Scientist: A tryptophan on one of the target's strands stands out at this site, offering a broad aromatic face to a binder. The target is an acetyltransferase, and the binder is a 75-residue minibinder.

The target sequence is: MTVTATDRRLRGFTGAGYDKGRGLLTQVAWFVVLNVLFMKWWFPPRLRPALLRLFGARVGERVLIRHRVRVQWPWKLTVGDDVWVGEDSWLINLEPISIGHDVCVSQGAVLCTGSHQRRSPTFEFDNAAIRLEPGSWVAARAMVLRGVTVGADAVVGAGVVAHRDVPPGAVHTTGGAV

The starting binder is: PKRFEDLTEEQQDIFYDGGMNPDATPEQIERAFEEIYKDDPEAMRAFRAFMEENRNAPNPIMAFMRFYMRHFAAR

Co-folded model of the target and the binder:
């Protein structure tokens, strides 16, 4: 059965079946810490990895996370060694995001694990994990969508939306898919 | 040496245009770094040693990013 836009009933959306992975108190604590400390330009950058680890993230060595970076759930985040996450990036990890070693996530990039089932009458979640393999680069204001693996040493070019896996070493630029 | 967050907006823009670009060449990386750090002899010495050892690295931009993070981005 094909569900059209006129059949979509957003009032039926409950979020049922989605596991945030932590209780409400931890979620609220993270929301406060994120908005009051972690995102602030004056917050010491050396402490951002430590704060993520405190909230359950696995973060390697020599990771730089700039200000105005948002992380949905630290406990669903894994970051390898020697990673750069530029300012204004948004890691929407409703499902796990795994970032390999020597990855660059440039300023304003979005890694979005979330979506909805377009064909569902209640518009239920269609979430899937994201993996950035070692050496890959998500360039400025690029977006990586749910379920995508960006292969080793691959590049998602500036402003590009990656909606399917990027093969190792491949470069996706504006206007061209590889 | 100046850390990345202590750079002026103009200097950060130079870095993004030349250093933090997946298409950057070793020459672009060198030019950007020199423009930002020309008045810091210790930084320039470390960078020149890095470039001599890594100019022909298989992934020169990631080698540079690792070098930069180790010396200039975190205390």
């Amino acid at each position: 059965m094909t569900v059209t836009a006129t059949d979509r009933r957003l009032r039926g959306f409950t979020g049922a079946g989605y596991d945030k992975g932590r209780g409400l108190l931890t979620q609220v604590a993270w929301f406060v810490v994120l908005n009051v400390l972690f995102m602030k330009w004056w917050f010491p950058p050396r402490l951002r990895p430590a704060l993520l680890r405190l909230f359950g993230a696995r973060v390697g060595e020599r990771v730089l996370i700039r200000h105005r970076v948002r992380v949905q759930w630290p406990w669903k985040l894994t970051v390898g060694d020697d990673v750069w996450v530029g300012e204004d990036s948004w890691l929407i990890n409703l499902e796990p995001i795994s970032i390999g070693h020597d990855v660059c996530v440039s300023q304003g990039a979005v890694l979005c694990t979330g979506s909805h089932q377009r064909r569902s009458p209640t518009f239920e979640f269609d979430n899937a994990a994201i993996r950035l393999e070692p050496g890959s680069w998500v360039a400025a204001r690029a977006m990586v969508l749910r379920g995508v693996t960006v292969g080793a040493d691959a590049v998602v070019g500036a402003g590009v939306v990656a909606h399917r896996d990027v093969p190792p070493g491949a470069v996706h630029t504006t206007g061209g898919a590889v | 040496p100046k850390r990345f967050e202590d750079l002026t907006e103009e200097q950060q823009d130079i870095f993004y245009d030349g250093g933090m670009n997946p298409d950057a060449t070793p020459e672009q990386i060198e030019r950007a770094f020199e423009e930002i750090y020309k008045d810091d002899p210790e930084a320039m010495r470390a960078f020149r040693a890095f470039m001599e050892e890594n100019r022909n690295a298989p992934n020169p931009i990631m080698a540079f990013m690792r070098f930069y993070m180790r010396h200039f981005a975190a205390r």

How do they fit together?

Colleague: All the structures and binding effects here are computed, and experiments would be needed to confirm them. That tryptophan is the target's Trp84, and the binder's Phe4, Met20, Met65 and Met69 lie against it. The target's Trp137 meets binder Pro22, Ile61, Met62 and Met65, while binder Tyr16 hydrogen-bonds to target Glu87. Each mutant is compared with the parent sequence, meaning the best design so far.

Scientist: What does Arg31 to Ala do, in the binder's second helix?

Colleague: It is predicted to strengthen binding, so Ala31 enters the parent sequence. Neither side chain keeps contact with the target, although binder Met62 gains a contact with target Gly135. Alanine suits helices, so the benefit may be indirect.

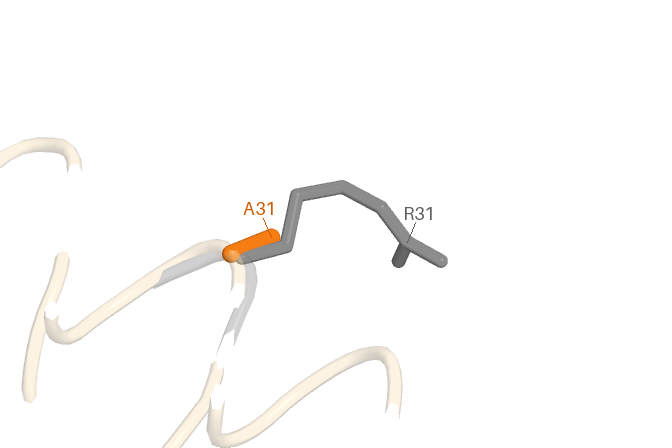
Arg31 to Ala, with the old side chain gray and the new one orange; target residues are blue in these close-ups, but none is near enough to appear here. In every panel, a dashed line is a polar contact in that particular model; the text follows the consensus of the predictions, so the two can differ.

Scientist: What about Glu5 to Asn, Tyr68 to Glu and Ala73 to Leu together?

Colleague: That mutant is a much poorer predicted binder, with no reliable placement on the target. In the parent sequence, Glu5 rests against target Pro45, Tyr68 in the fourth helix covers Trp84, and Ala73 grazes Leu64. Trading an aromatic ring for a charge beside tryptophan could be costly, but the changes cannot be separated.

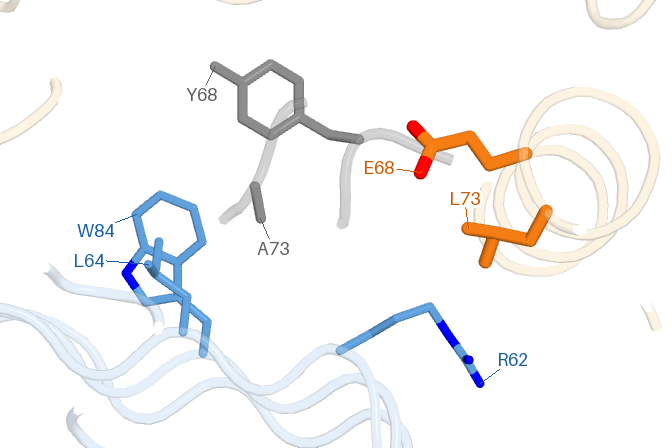
Tyr68 to Glu and Ala73 to Leu, overlaid on the parent pose near target Arg62, Leu64 and Trp84.

Scientist: And Met62 to Lys, in the fourth helix?

Colleague: On its own, it is predicted to weaken binding sharply. Met62 nestles among the target's Asp102, Cys104, Gly135 and Trp137, and the mutant has no dependable pose. With these binder neighbors, a charged tip may be a poor substitute for methionine's nonpolar one.

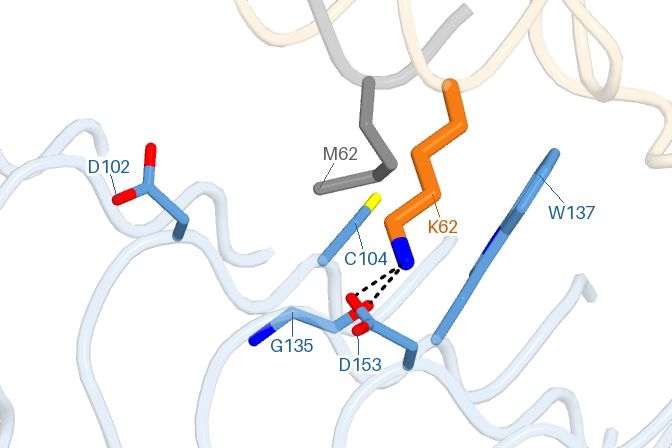
Met62 to Lys beside target Asp102, Cys104, Gly135, Trp137 and Asp153.

Scientist: How does Asn59 to Gln fare, in the loop before that helix?

Colleague: It is expected to hurt badly. Asn59 has no lasting target contact, yet one extra methylene leaves the binder's placement uncertain. The contacts do not explain this, though asparagine often helps cap the start of a helix.

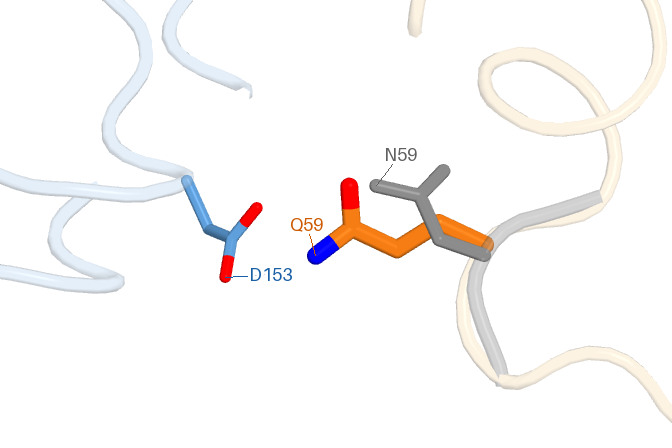
Asn59 to Gln, overlaid on the parent pose near target Asp153.

Scientist: Suppose we combine Pro22 to Ser, Ile61 to Met and Ala74 to Ile.

Colleague: The combination is predicted to be very harmful. Pro22, in a binder loop, fits against the target's Trp137, Ala139 and Val155. Ile61 also meets Trp137, and Ala74 in the tail touches Arg46. No convincing complex remains. Serine would give up proline's rigidity and nonpolar surface, but any of these changes could be responsible.

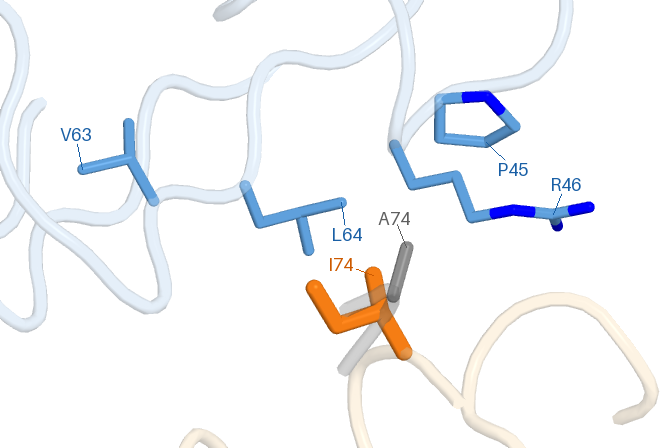
Ala74 to Ile near target Pro45, Arg46, Val63 and Leu64.

Scientist: What happens with Asp23 to Asn, in the loop next to Pro22?

Colleague: Predicted binding weakens greatly. Asp23 has no persistent target contact in this parent sequence, and the mutant finds no clear pose. The change removes a charge while preserving size, but the contacts leave the loss unexplained.

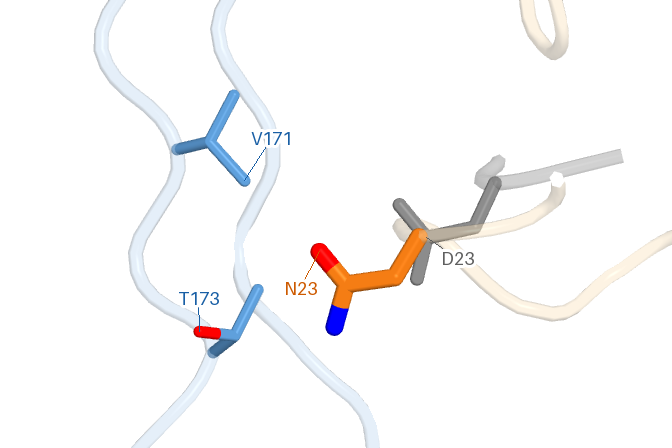
Asp23 to Asn near target Val171 and Thr173.

Scientist: And Met20 to Phe, in the same loop?

Colleague: This is a far poorer predicted binder. Met20 reaches between the target's Trp84, Ser106 and Trp137, whereas the phenylalanine version cannot be placed reliably. A flexible chain may follow that surface better than a rigid ring can.

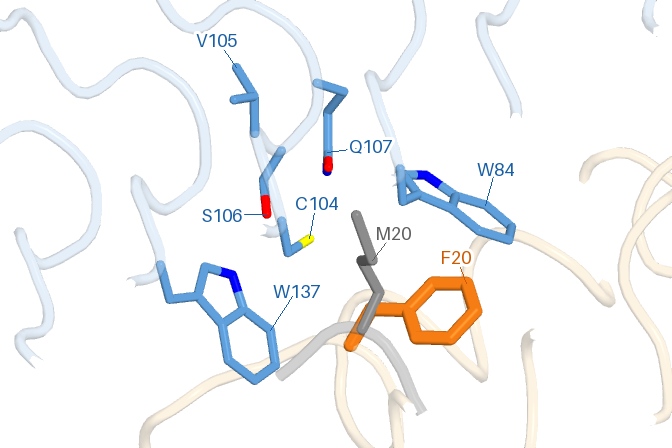
Met20 to Phe among target Trp84, Cys104, Ser106, Gln107 and Trp137.

Scientist: What does Glu5 to Lys do, near the binder's amino terminus?

Colleague: It is predicted to weaken binding severely. Glu5 lies against target Pro45, and with lysine the pose becomes uncertain. The target's Arg66 is nearby, so this spot plausibly prefers a negative charge.

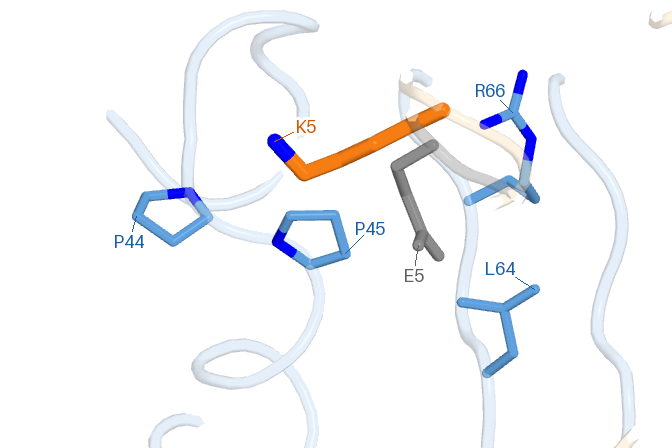
Glu5 to Lys, overlaid on the parent pose near target Pro44, Pro45, Leu64 and Arg66.

Scientist: How about Met62 to Ser, Arg66 to Leu and Arg70 to His, all along the fourth helix?

Colleague: Together they are expected to hurt a great deal. Binder Arg66 forms a salt bridge with target Asp102, and Arg70 forms one with Asp82, despite sitting near the target's like-charged Arg62. The mutant has no trustworthy pose. It removes both arginines and shortens the side chain beside Trp137, so the loss has several possible sources.

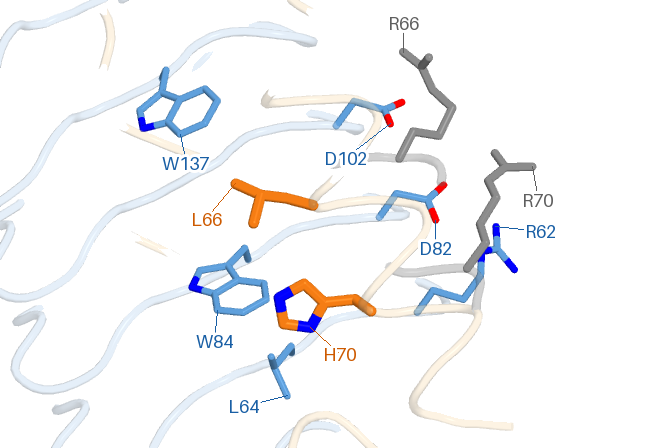
Arg66 to Leu and Arg70 to His, overlaid on the parent pose near target Arg62, Asp82, Trp84 and Asp102.

Scientist: Take Glu5 to Asn with Met69 to Tyr and Ala74 to Gly.

Colleague: That set is predicted to be strongly harmful. Met69, in the fourth helix, fits against target Val63, Leu64 and Trp84, while Glu5 and Ala74 touch Pro45 and Arg46, respectively. No clear arrangement survives. Tyrosine might crowd the strand surface, but the lost charge or a looser tail could also matter.

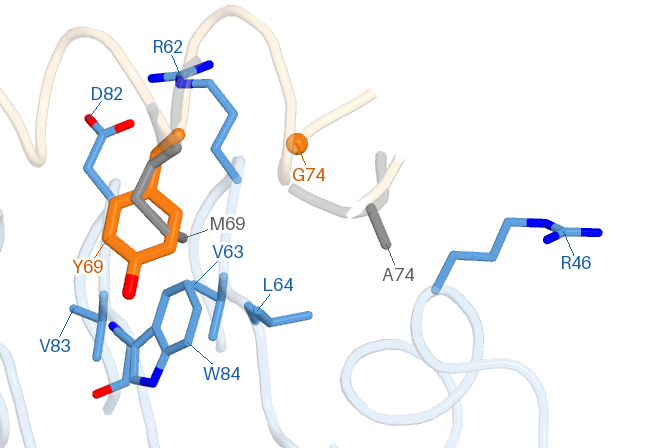
Met69 to Tyr and Ala74 to Gly, overlaid on the parent pose near target Arg46, Val63, Leu64 and Trp84.

Scientist: What of Ile14 to Arg, Arg70 to Ala and Ala74 to Arg?

Colleague: They make a much poorer predicted binder. Ile14, in the first helix, has no steady partner on the target. Ala70 cannot bridge to Asp82, and Arg74 would bring positive charge toward the target's Arg46. Either might contribute, but with no credible pose these remain inferences.

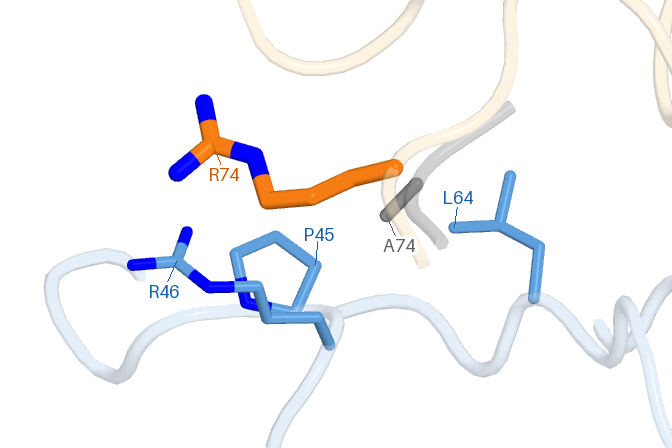
Ala74 to Arg, overlaid on the parent pose near target Pro45, Arg46 and Leu64.

Scientist: And Met62 to Arg by itself?

Colleague: Binding is predicted to weaken markedly. As with lysine alone, no reliable pose replaces methionine's fit beside target Cys104 and Trp137. Having Asp102 nearby seems insufficient to accommodate a positive side chain in this parent sequence.

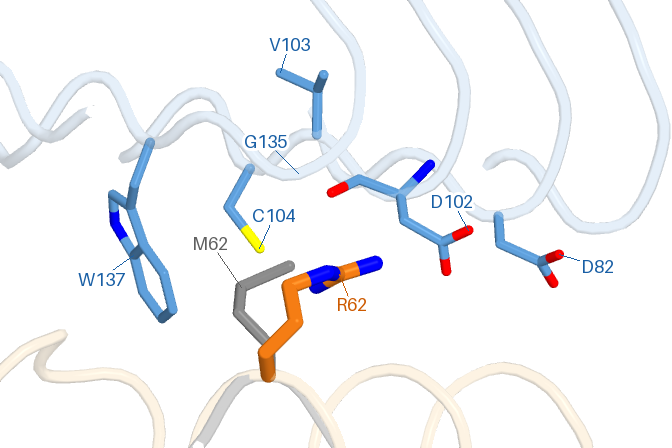
Met62 to Arg, overlaid on the parent pose near target Asp102, Cys104, Gly135 and Trp137.

Scientist: What comes of Phe15 to Ile, Arg70 to Ile and Arg75 to Leu?

Colleague: This mutant is expected to hurt binding considerably. Phe15, in the first helix, leans on target Trp84, Arg70 pairs with Asp82, and the terminal Arg75 only brushes Arg46. The mutant's position is unresolved. Losing the aromatic contact or the salt bridge could explain that, though neither loss is isolated.

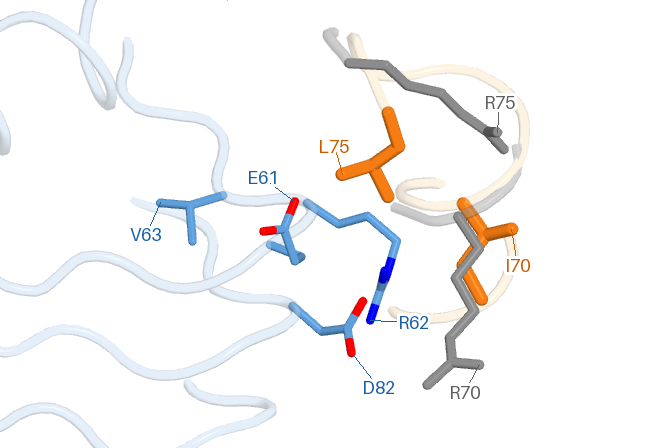
Arg70 to Ile and Arg75 to Leu, overlaid on the parent pose near target Glu61, Arg62, Val63 and Asp82.

Scientist: How about Ile61 to Ala, Met62 to Lys and Ala63 to Glu, early in the fourth helix?

Colleague: Together they are predicted to strengthen binding greatly, and all are carried into the parent sequence. Ala61 keeps only a slight touch on target Trp137. Lys62 leaves methionine's old contacts for target Asp153, making a salt bridge and a hydrogen bond to its backbone. Position 63 still has no steady target contact.

Elsewhere, binder Glu5 gains a salt bridge with target Arg66, and Met69 reaches Asp102 and Val103. Binder Arg70 escapes the like charge of Arg62 and trades its Asp82 bridge for one with Asp102, while Gln12 loses a hydrogen bond to target Arg66. Since lysine alone is predicted to be harmful, its value depends on the accompanying changes. Perhaps the smaller Ala61 lets the helix settle differently, but no mutant isolates that effect.

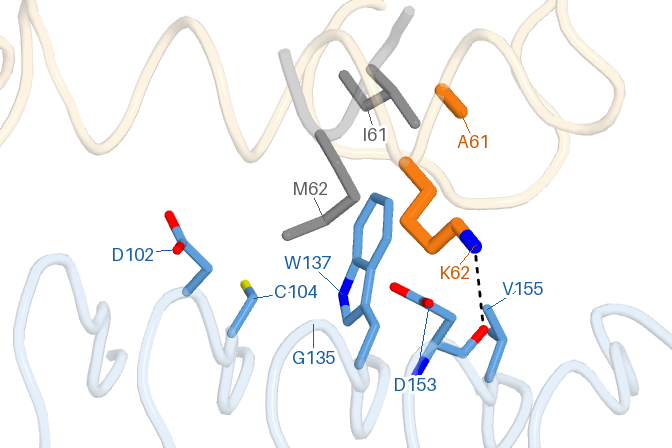
Ile61 to Ala and Met62 to Lys near target Asp102, Trp137, Asp153 and Val155.

Scientist: On that parent sequence, what does Tyr16 to Asn do, in the first helix?

Colleague: It is predicted to be very harmful. Tyr16 lies against target Trp84, Glu87 and Gln107 and hydrogen-bonds to Glu87, whereas Asn16 just skims Glu87 and Gln107. The bridge from binder Lys62 to Asp153 also disappears. Gains elsewhere, including hydrogen bonds from binder Gln12 to target Arg66 and binder Arg66 to the Gly135 backbone, do not compensate. Asparagine seems too short to replace a ring tipped with a hydroxyl.

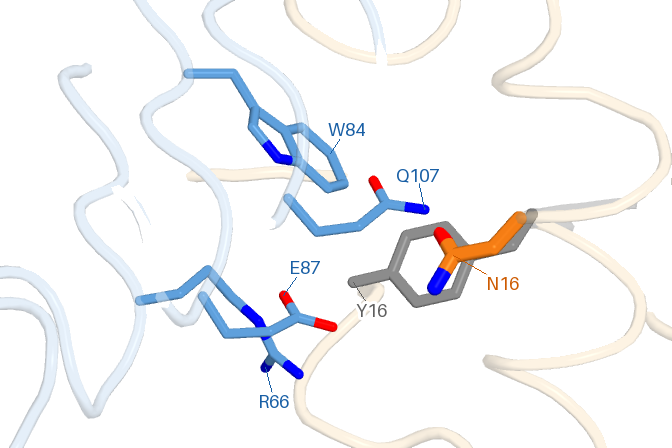
Tyr16 to Asn beside target Arg66, Trp84, Glu87 and Gln107.

Scientist: And Pro1 to Met with Asp23 to Asn and Asn59 to Gln?

Colleague: That is a far poorer predicted binder. Position 1 stays clear of the target, Asn23 loses the contact Asp23 now makes with target Thr173, and Gln59, like Asn59, only grazes the area around Val155 and Val171. Binder Gln12 regains its hydrogen bond to target Arg66. The changes at 23 and 59 are each predicted to hurt in the earlier parent sequence, but their shares here are unknown.

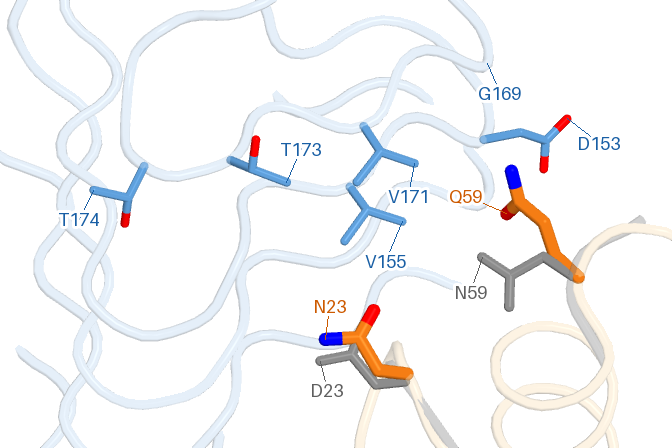
Asp23 to Asn and Asn59 to Gln near target Asp153, Val155, Val171 and Thr173.

Scientist: Which design comes out best overall?

Colleague: The one carrying Arg31 to Ala, Ile61 to Ala, Met62 to Lys and Ala63 to Glu. It is a far better predicted binder than the start, with a confidently modelled interface.

Its sequence is: PKRFEDLTEEQQDIFYDGGMNPDATPEQIEAAFEEIYKDDPEAMRAFRAFMEENRNAPNPAKEFMRFYMRHFAAR

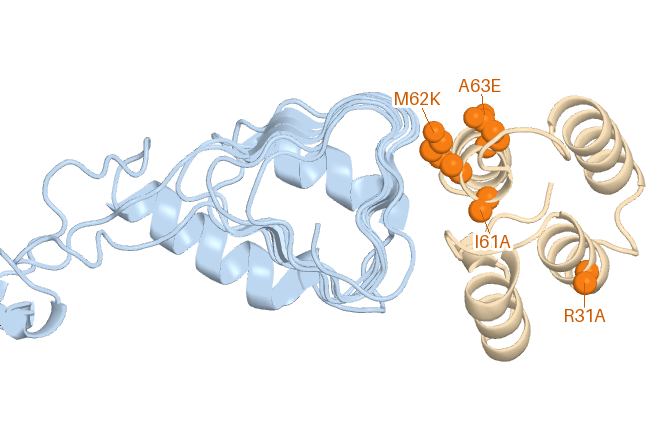
The whole final complex, with the target pale blue, the binder pale orange and the side chains that differ from the start as orange spheres.

Scientist: So what does this target want from a binder?

Colleague: The predictions favor aromatic and flexible nonpolar side chains around target Trp84, supplied by binder Phe4, Phe15, Tyr16, Met20, Met65, Tyr68 and Met69, with Pro22 and Met65 covering Trp137. Around that core they favor matched polar partners: binder Tyr16 for target Glu87, Glu5 for Arg66, Arg70 for Asp102, and Lys62 for Asp153, the last in company with Ala61 and Glu63.

They also favor keeping Ala31, Asp23 and Asn59, although these make little or no target contact. They argue against a positive charge at binder position 5, a short polar side chain at 16, a rigid ring at 20, and lysine or arginine at 62 with its neighbors unchanged.